# Interface substitutions in a minibinder for an L7Ae-like protein

The starting design is a helical, 94-residue minibinder modelled against the ribosome-associated L7Ae-like protein from Bacillota.

Target sequence: MKELLLDHGMRVVGRKQVLRALSKDEAAEVFLARDGDPFIAREIREAAGKAGVPVTDAESMAQLGRACGIEVGASVAASLKISN

Starting binder sequence: SEMREAARKALAIVEKIRAAGLSADYDEFADEAHAVAGEFPPDSIGARILDLLADLLAVFGDDPEPPDPEELVEAFERNFKRDFGIDFDEAVNQ

Backbone model:
């Protein structure tokens, strides 16, 4: 998991935040937890595909949450482009 | 102190969440917390406190059956103590 997910200025977490970043062409890479809500995963993959942004699977919501520096499971996160 | 100022601003948002109860829109509160984080210098302790709250709200907003406000508050207090070394209550009263 990328160290950028620990840096608040270099990532967003949560469905709404990730979709917003994708719509603004601000996302560099999307991370989806394999055990997350399948409806969220479908929506995110569709938006990332339209934006041309790669999607990487995280093993679990717990792992993704920890990668983002929080002790709560996260279904989705995105790293941001370096010019943010 | 910057910590007390930020903790009190975080508490104000938490109190709004409690007042909204099961009607709380966690994504809207996440946007509010993120905006308040911007009132502090980047990477400052104040920004970090409000950003933590914003992250937890954003994650809770993804749950199809959102947890009640007390579950969010407990998660915030737990992560706060881990990150900052003191209880949230103590930070509010610094």
């Amino acid at each position: 998991m990328k160290e950028l997910l620990l840096d608040h200025g270099m990532r967003v977490v949560g469905r709404k935040q990730v979709l917003r970043a994708l719509s603004k062409d601000e996302a560099a890479e999307v991370f989806l937890a394999r055990d997350g809500d399948p409806f969220i995963a479908r929506e995110i993959r569709e938006a990332a595909g339209k934006a041309g942004v790669p999607v990487t699977d995280a093993e679990s919501m717990a792992q993704l949450g920890r990668a983002c520096g929080i002790e709560v499971g996260a279904s989705v996160a995105a790293s941001l482009k370096i010019s943010n | 102190s910057e910590m007390r100022e930020a903790a009190r601003k975080a508490l104000a948002i938490v109190e709004k969440i409690r007042a909204a109860g099961l009607s709380a829109d966690y994504d809207e509160f996440a946007d509010e917390a993120h905006a308040v984080a911007g009132e502090f210098p980047p990477d400052s302790i104040g920004a970090r406190i409000l950003d933590l709250l914003a992250d937890l709200l954003a994650v809770f907003g993804d749950d199809p059956e959102p947890p009640d406000p007390e579950e969010l508050v407990e998660a915030f207090e737990r992560n706060f103590k881990r990150d900052f070394g003191i209880d949230f209550d103590e930070a509010v009263n610094q």

All structures here are computed, so every effect on binding is a prediction and not a measurement.

Binder helix 3 forms the center of the interface. Its D55 makes a salt bridge with target R11 and a hydrogen bond to H8, while its D62 hydrogen-bonds to target S75 and the backbone of R15. Between them, binder L56, V59 and F60 cover a nonpolar patch formed by target V13, I70, V72 and A74. On one flank, D31 of binder helix 2 engages target K16, Q17 and R20. On the other, N79 and R82 of binder helix 4 meet the target loop containing G69 and E71.

## Step 1. H34N and D51G

Together, H34N in helix 2 and D51G in helix 3 are predicted to be helpful. Binder H34 has no consistent partner, whereas N34 hydrogen-bonds to target H8. Binder D51 rests against that same histidine, but G51 only grazes it. Elsewhere, binder N79 loses its packing against target E71.

The pair may give H8 a better-fitting polar environment, although neither substitution is tested alone. Both are carried forward in the best design so far.

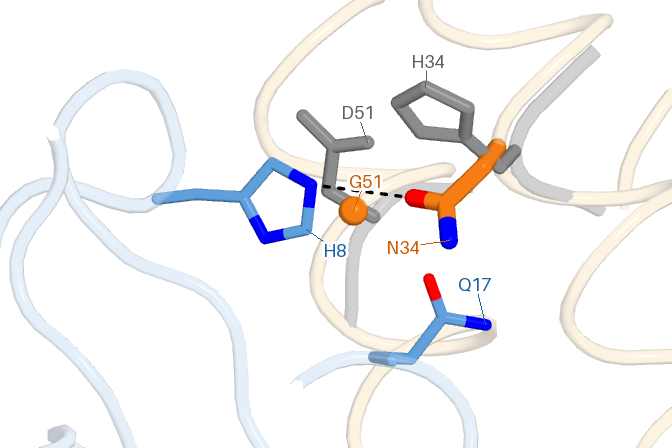
H34N and D51G are shown with target H8 and Q17, with old side chains in gray, new ones in orange and target residues in blue. These views use one predicted model apiece and draw its polar contacts as dashes; the text goes by what most predictions agree on, which may be fewer bonds.

## Step 2. D31E and A58Q

With D31E in helix 2 and A58Q in helix 3, predicted affinity is lower than for the best design so far. Binder D31 forms salt bridges with target K16 and R20 and a hydrogen bond to Q17, while E31 retains only a faint contact with R20. Binder Q58 gains hydrogen bonds to target Q17 and the V13 backbone, which alanine merely brushes. The bond from binder N34 to target H8 disappears.

Since glutamate preserves the charge, the lost salt bridges suggest that side-chain length matters at position 31, though Q58 may also compete for Q17. Neither substitution is kept.

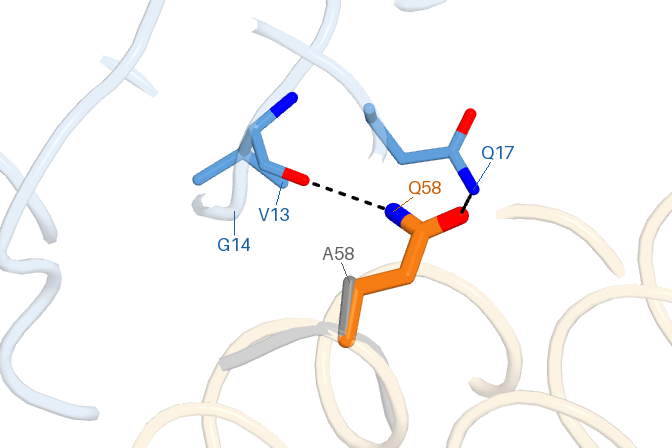
A58Q is shown beside target V13, G14 and Q17.

## Step 3. D62Y and A75V

The combination of D62Y in helix 3 and A75V in helix 4 is computed to be strongly unfavorable. Binder D62 nestles among target G14, R15 and I40, bonding to S75 and the R15 backbone. Tyrosine only leans against R15 and loses those hydrogen bonds. At binder position 75, valine gives up alanine's marginal contact with target V72.

A compact carboxylate is well suited to accepting hydrogen bonds from a backbone amide and a hydroxyl, and an aromatic ring probably cannot reproduce that fit. The pair is discarded.

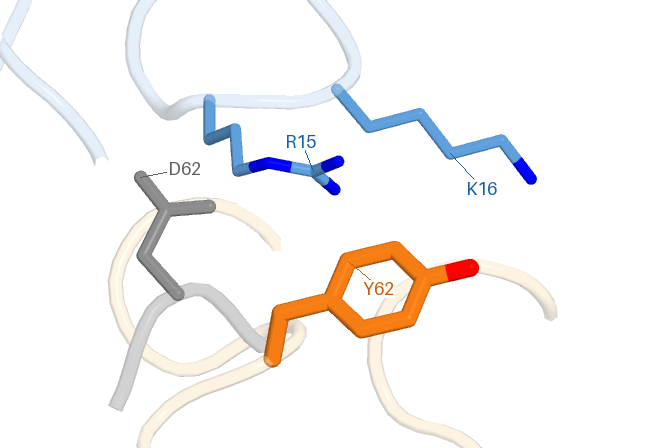
D62Y is shown with target R15 and K16, with the old binder overlaid on the new pose.

## Step 4. A58M and D62S

The modelled interface deteriorates sharply with A58M and D62S, both in helix 3. Binder M58 makes fuller contact with target V13 and Q17 than alanine does. Binder S62 preserves the hydrogen bond to the target R15 backbone but loses G14, I40 and S75. Hydrogen bonds from binder D31 to target Q17 and from binder N34 to target H8 also vanish, although binder R78 gains one to the target E71 backbone.

Serine appears to replace only part of what aspartate does, and methionine may disturb the neighboring polar contacts. The best design so far is unchanged.

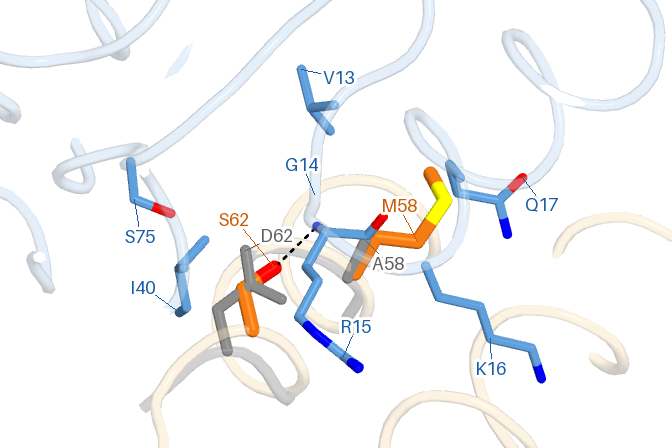
D62S and A58M are shown among target V13, G14, R15, K16, Q17, I40 and S75.

## Step 5. L56W, N79H and R82M

L56W in helix 3, combined with N79H and R82M in helix 4, is predicted to be very harmful. Binder L56 lies against target I70 and V72, but tryptophan keeps only V72. Binder H79 trades asparagine's hydrogen bond to the target E71 backbone for one to the G69 backbone, and also contacts I70. Binder M82 still touches target E71, without arginine's salt bridge or its bond to G69.

Both the lost charge pairing and a poorer nonpolar fit could contribute. None of the substitutions is retained.

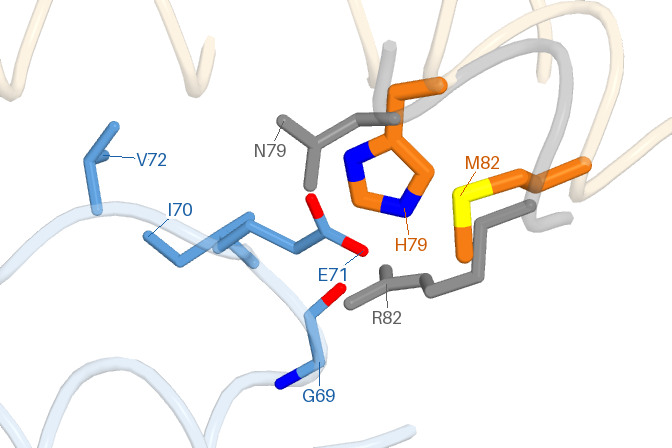
N79H and R82M are shown along target G69, I70, E71 and V72.

## Step 6. Y26M and D63A

With Y26M in helix 2 and D63A in the loop after helix 3, predicted affinity is higher. Neither position contacts the target consistently, before or after, and the only gain is renewed packing of binder N79 against target E71.

The contacts do not readily explain the result. An indirect effect, such as relieving charge repulsion next to binder D62, is possible but untested. Both substitutions join the best design so far.

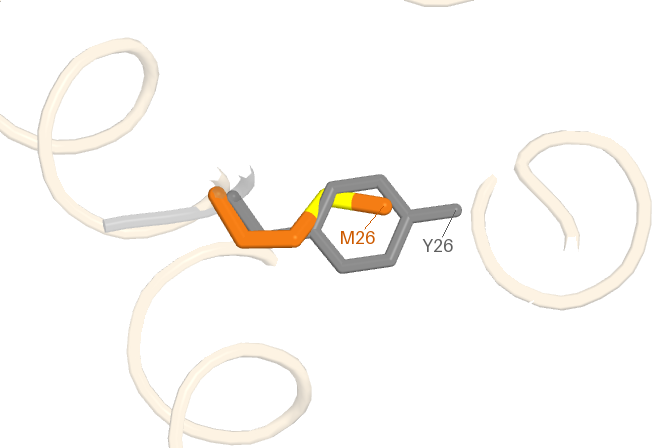
Y26M is shown with no target residue near enough to be drawn.

## Step 7. A58K, D62V and N79K

A58K, D62V and N79K are together computed to be highly unfavorable. The variant cannot be placed reliably on the target, so its contacts are unknown.

Valine has no side-chain oxygen to reproduce the hydrogen bonds of binder D62. The substitutions also make the binder more positive near target R15, K16 and R20, and remove the asparagine that bonds to the target E71 backbone. Any of these could be responsible, and the variant is dropped.

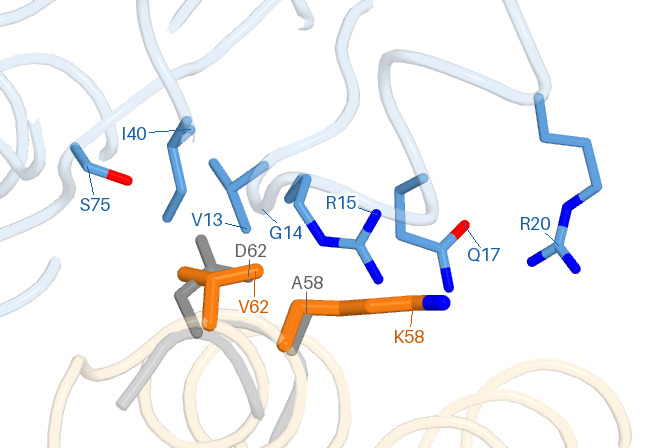
D62V and A58K are superimposed on the earlier design's pose, near target V13, G14, R15, Q17, R20, I40 and S75.

## Step 8. A58G and R78N

After A58G in helix 3 and R78N in helix 4, predicted affinity is much lower. Binder A58 lightly touches target V13, G14 and Q17, and glycine no longer reaches Q17. Binder N78 loses arginine's glancing contacts with target E71 and V72. The hydrogen bond from binder D31 to target Q17 also goes.

These changes seem small for so large an effect. Glycine and asparagine both favor helices less than the residues they replace, so weaker helices are a plausible cause. A58 and R78 stay.

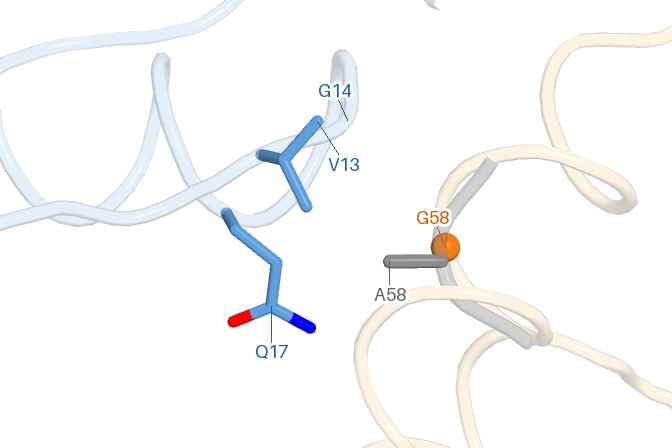
A58G is shown next to target V13, G14 and Q17.

## Step 9. A30L and D55E

Pairing A30L in helix 2 with D55E in helix 3 makes the modelled interface deteriorate markedly. Binder E55 keeps aspartate's interactions with target H8, R11 and V13. Binder L30 presses against target K16 and Q17, where alanine only skims Q17.

The losses occur nearby: binder D31 and N34 lose their hydrogen bonds to target Q17 and H8, and binder L56 leaves target I70. The larger side chains may secure their own contacts by displacing their neighbors. Both are set aside.

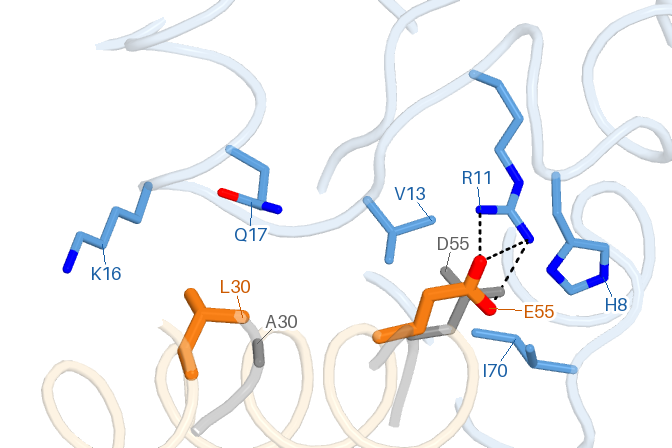
D55E and A30L are shown with target H8, R11, V13, K16, Q17 and I70.

## Step 10. L56Y and V59I

The helix 3 substitutions L56Y and V59I are predicted to be severely harmful. Binder Y56 keeps leucine's contacts with target I70 and V72 and adds a hydrogen bond to the E71 backbone. Binder I59 keeps valine's contacts with target V13 and A74 and extends to I70 and V72.

Contacts are gained here, so they do not account for the outcome. Crowding, or the cost of burying a hydroxyl, may outweigh them. The best design so far keeps L56 and V59.

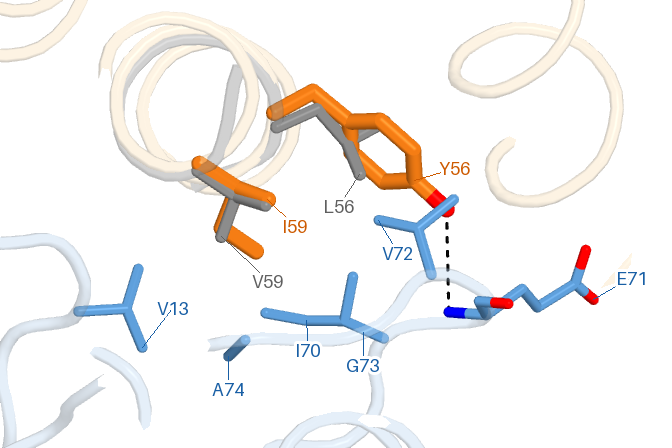
V59I and L56Y are shown against target V13, I70, E71, V72, G73 and A74.

## Step 11. D27E and D62A

Predicted affinity is far lower with D27E in helix 2 and D62A in helix 3. Either acid at binder position 27 rests against target K16. Binder A62, however, contacts only target R15, losing G14, I40 and the hydrogen bonds to S75 and the R15 backbone. A new hydrogen bond joins the binder G51 backbone to target H8.

Loss of the D62 carboxylate is the likelier cause, consistent with the tyrosine, serine and valine variants. The pair is not carried forward.

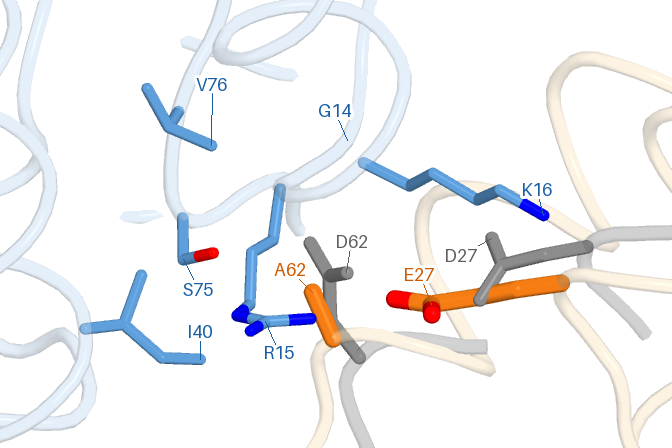
D62A and D27E are shown with target G14, R15, K16, I40, S75 and V76.

## Step 12. I45V, P67V and E74R

I45V in helix 3, P67V in the following loop and E74R in helix 4 are together computed to be favorable. None of these positions has a persistent target contact in either design.

The contacts therefore offer no explanation. A change in the binder's own packing or surface charge is conceivable, but the credit cannot be assigned to any one substitution. All three enter the best design so far.

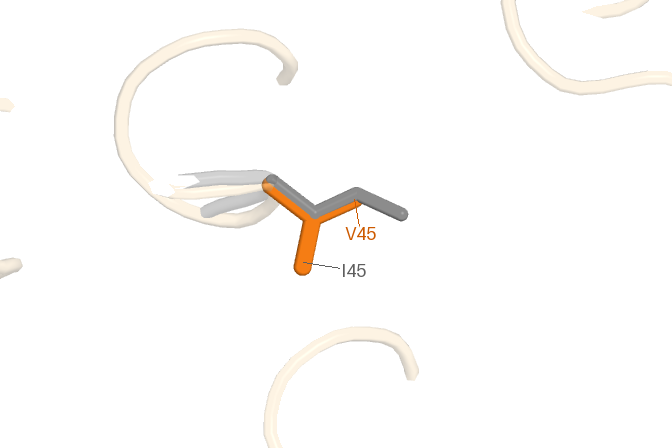
I45V is shown without target residues, as none lies close by.

## Step 13. A75F and N79T

With A75F and N79T in helix 4, the modelled interface deteriorates greatly. Binder F75 contacts target V72 more fully than alanine does. Binder T79, though, only brushes target G69 and E71, losing asparagine's hydrogen bond to the E71 backbone. Binder R78, which bonds to that backbone in the best design so far, also lets go.

Threonine may be too short to reach the loop, or phenylalanine may hold the helix away from it. Neither is adopted.

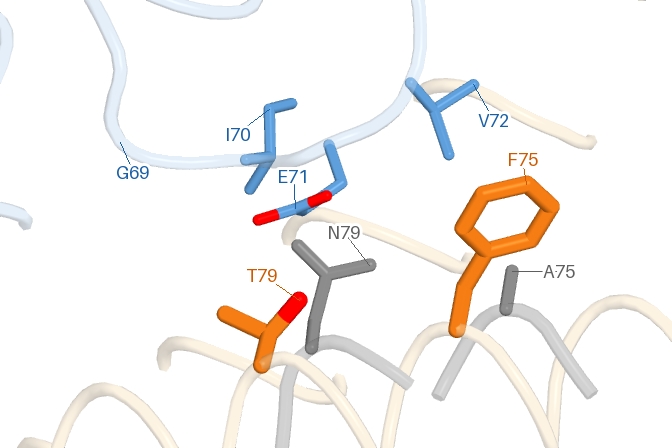
N79T and A75F are shown beside target G69, I70, E71 and V72.

## Step 14. D55N and D62R

D55N and D62R in helix 3 are predicted to be very harmful as a pair. No dependable bound arrangement emerges, so only the old contacts can be interpreted.

Asparagine removes the charge that binder D55 pairs with target R11. Arginine replaces the snugly fitted D62 with a long, positive side chain at a site bordered by target R15. Both probably oppose the local electrostatics, and the aspartates are retained.

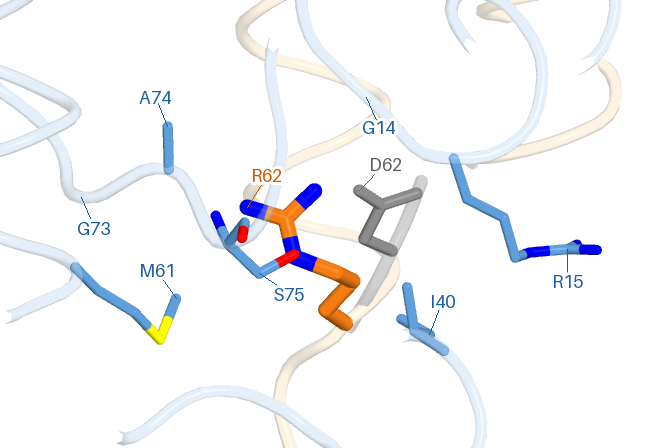
D62R is shown with target G14, R15, I40, M61, G73, A74 and S75.

## Step 15. N34T and G51S

N34T in helix 2 and G51S in helix 3 are predicted to be harmless, with essentially no net change. Binder T34 loses asparagine's hydrogen bond to target H8, while S51 contacts that histidine more closely than glycine. Target Q17 switches its hydrogen bond from binder D31 to D27 and settles against binder A58.

This edge of the interface seems to accept alternative arrangements, and the N34 hydrogen bond appears replaceable. With no predicted gain, the best design so far stands.

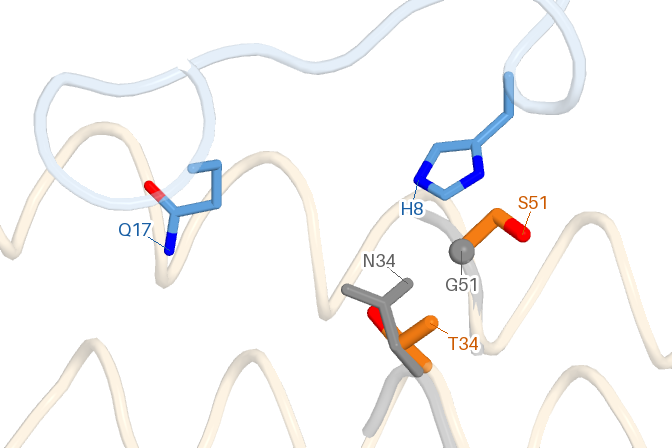
G51S and N34T are shown near target H8 and Q17.

## Step 16. D31L and R82K

D31L in helix 2 with R82K in helix 4 is computed to be unfavorable. In the best design so far, binder D31 bonds to target Q17 and forms a salt bridge with R20, whereas leucine scarcely reaches either. Binder K82 still lies against target E71 but loses arginine's salt bridge and its hydrogen bond to the G69 backbone. Binder N34 also loses its bond to target H8.

As with methionine, the lysine contacts suggest that arginine's branched guanidinium group suits this loop particularly well. Either flank could account for the decline, and the pair is rejected.

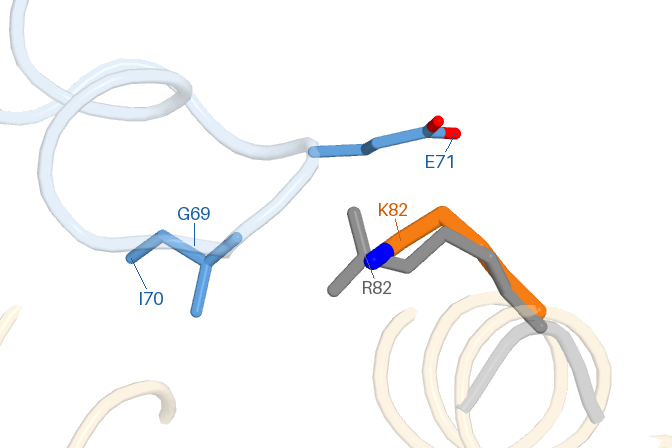
R82K is shown alongside target G69, I70 and E71.

## Step 17. D55P and V59F

Introducing D55P and V59F into helix 3 leaves predicted affinity much lower. The variant's position on the target is too uncertain to assign contacts.

Proline cannot make the side-chain bonds of binder D55 to target H8 and R11, and it tends to disrupt helices. Phenylalanine may overfill the space beside target V13 and A74, in line with the possible crowding by isoleucine. Neither substitution is kept.

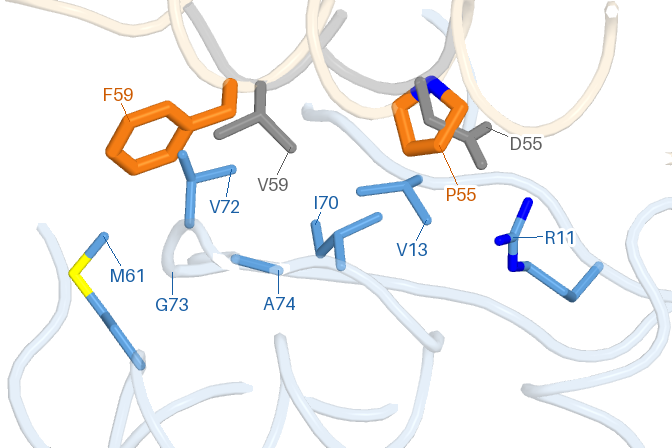
D55P and V59F are shown among target R11, V13, M61, I70, V72, G73 and A74.

## Final design

The best design overall comes from step 12 and carries Y26M, H34N, I45V, D51G, D63A, P67V and E74R. It is computed to be far more favorable than the starting design, and its interface is modelled with confidence.

Final binder sequence: SEMREAARKALAIVEKIRAAGLSADMDEFADEANAVAGEFPPDSVGARILGLLADLLAVFGDAPEPVDPEELVRAFERNFKRDFGIDFDEAVNQ

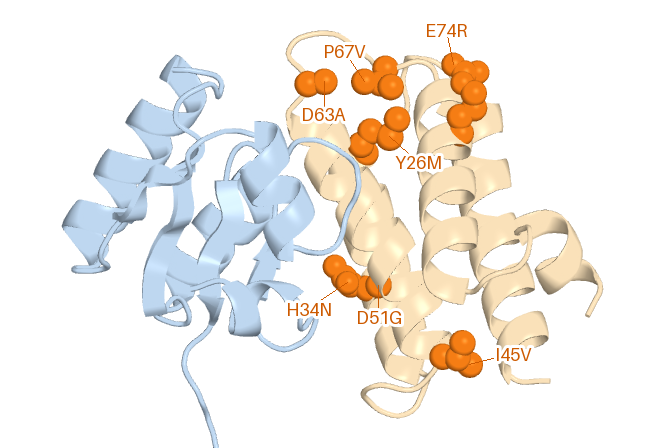
The final complex is shown with the target in pale blue, the binder in pale orange and the side chains that differ from the start as orange spheres.

## What the target favors in a binder

Because substitutions always come in groups, preferences at single positions are inferences. The predictions most consistently favor aspartate at binder position 62, bonded to target S75 and the R15 backbone. They also favor aspartate at binder 55, facing target H8 and R11, and at binder 31, facing target Q17 and R20.

Over target V13, I70, V72 and A74, the favored surface consists of binder L56, A58 and V59, together with F60, which is never varied. At the target's G69 to E71 loop, the predictions favor binder R78, N79 and R82 for backbone hydrogen bonds, with R82 also pairing with the E71 carboxylate. Near target H8, small residues at binder 34 and 51 are accepted in more than one combination.

The predictions argue against removing or lengthening the key aspartates, adding bulk over the nonpolar patch, and placing proline or glycine at binder 55 or 58, respectively. Neither conserved charge nor extra contacts ensure a better predicted fit. The computed gains come from the edge of the interface and from positions outside it, with the central side chains left intact.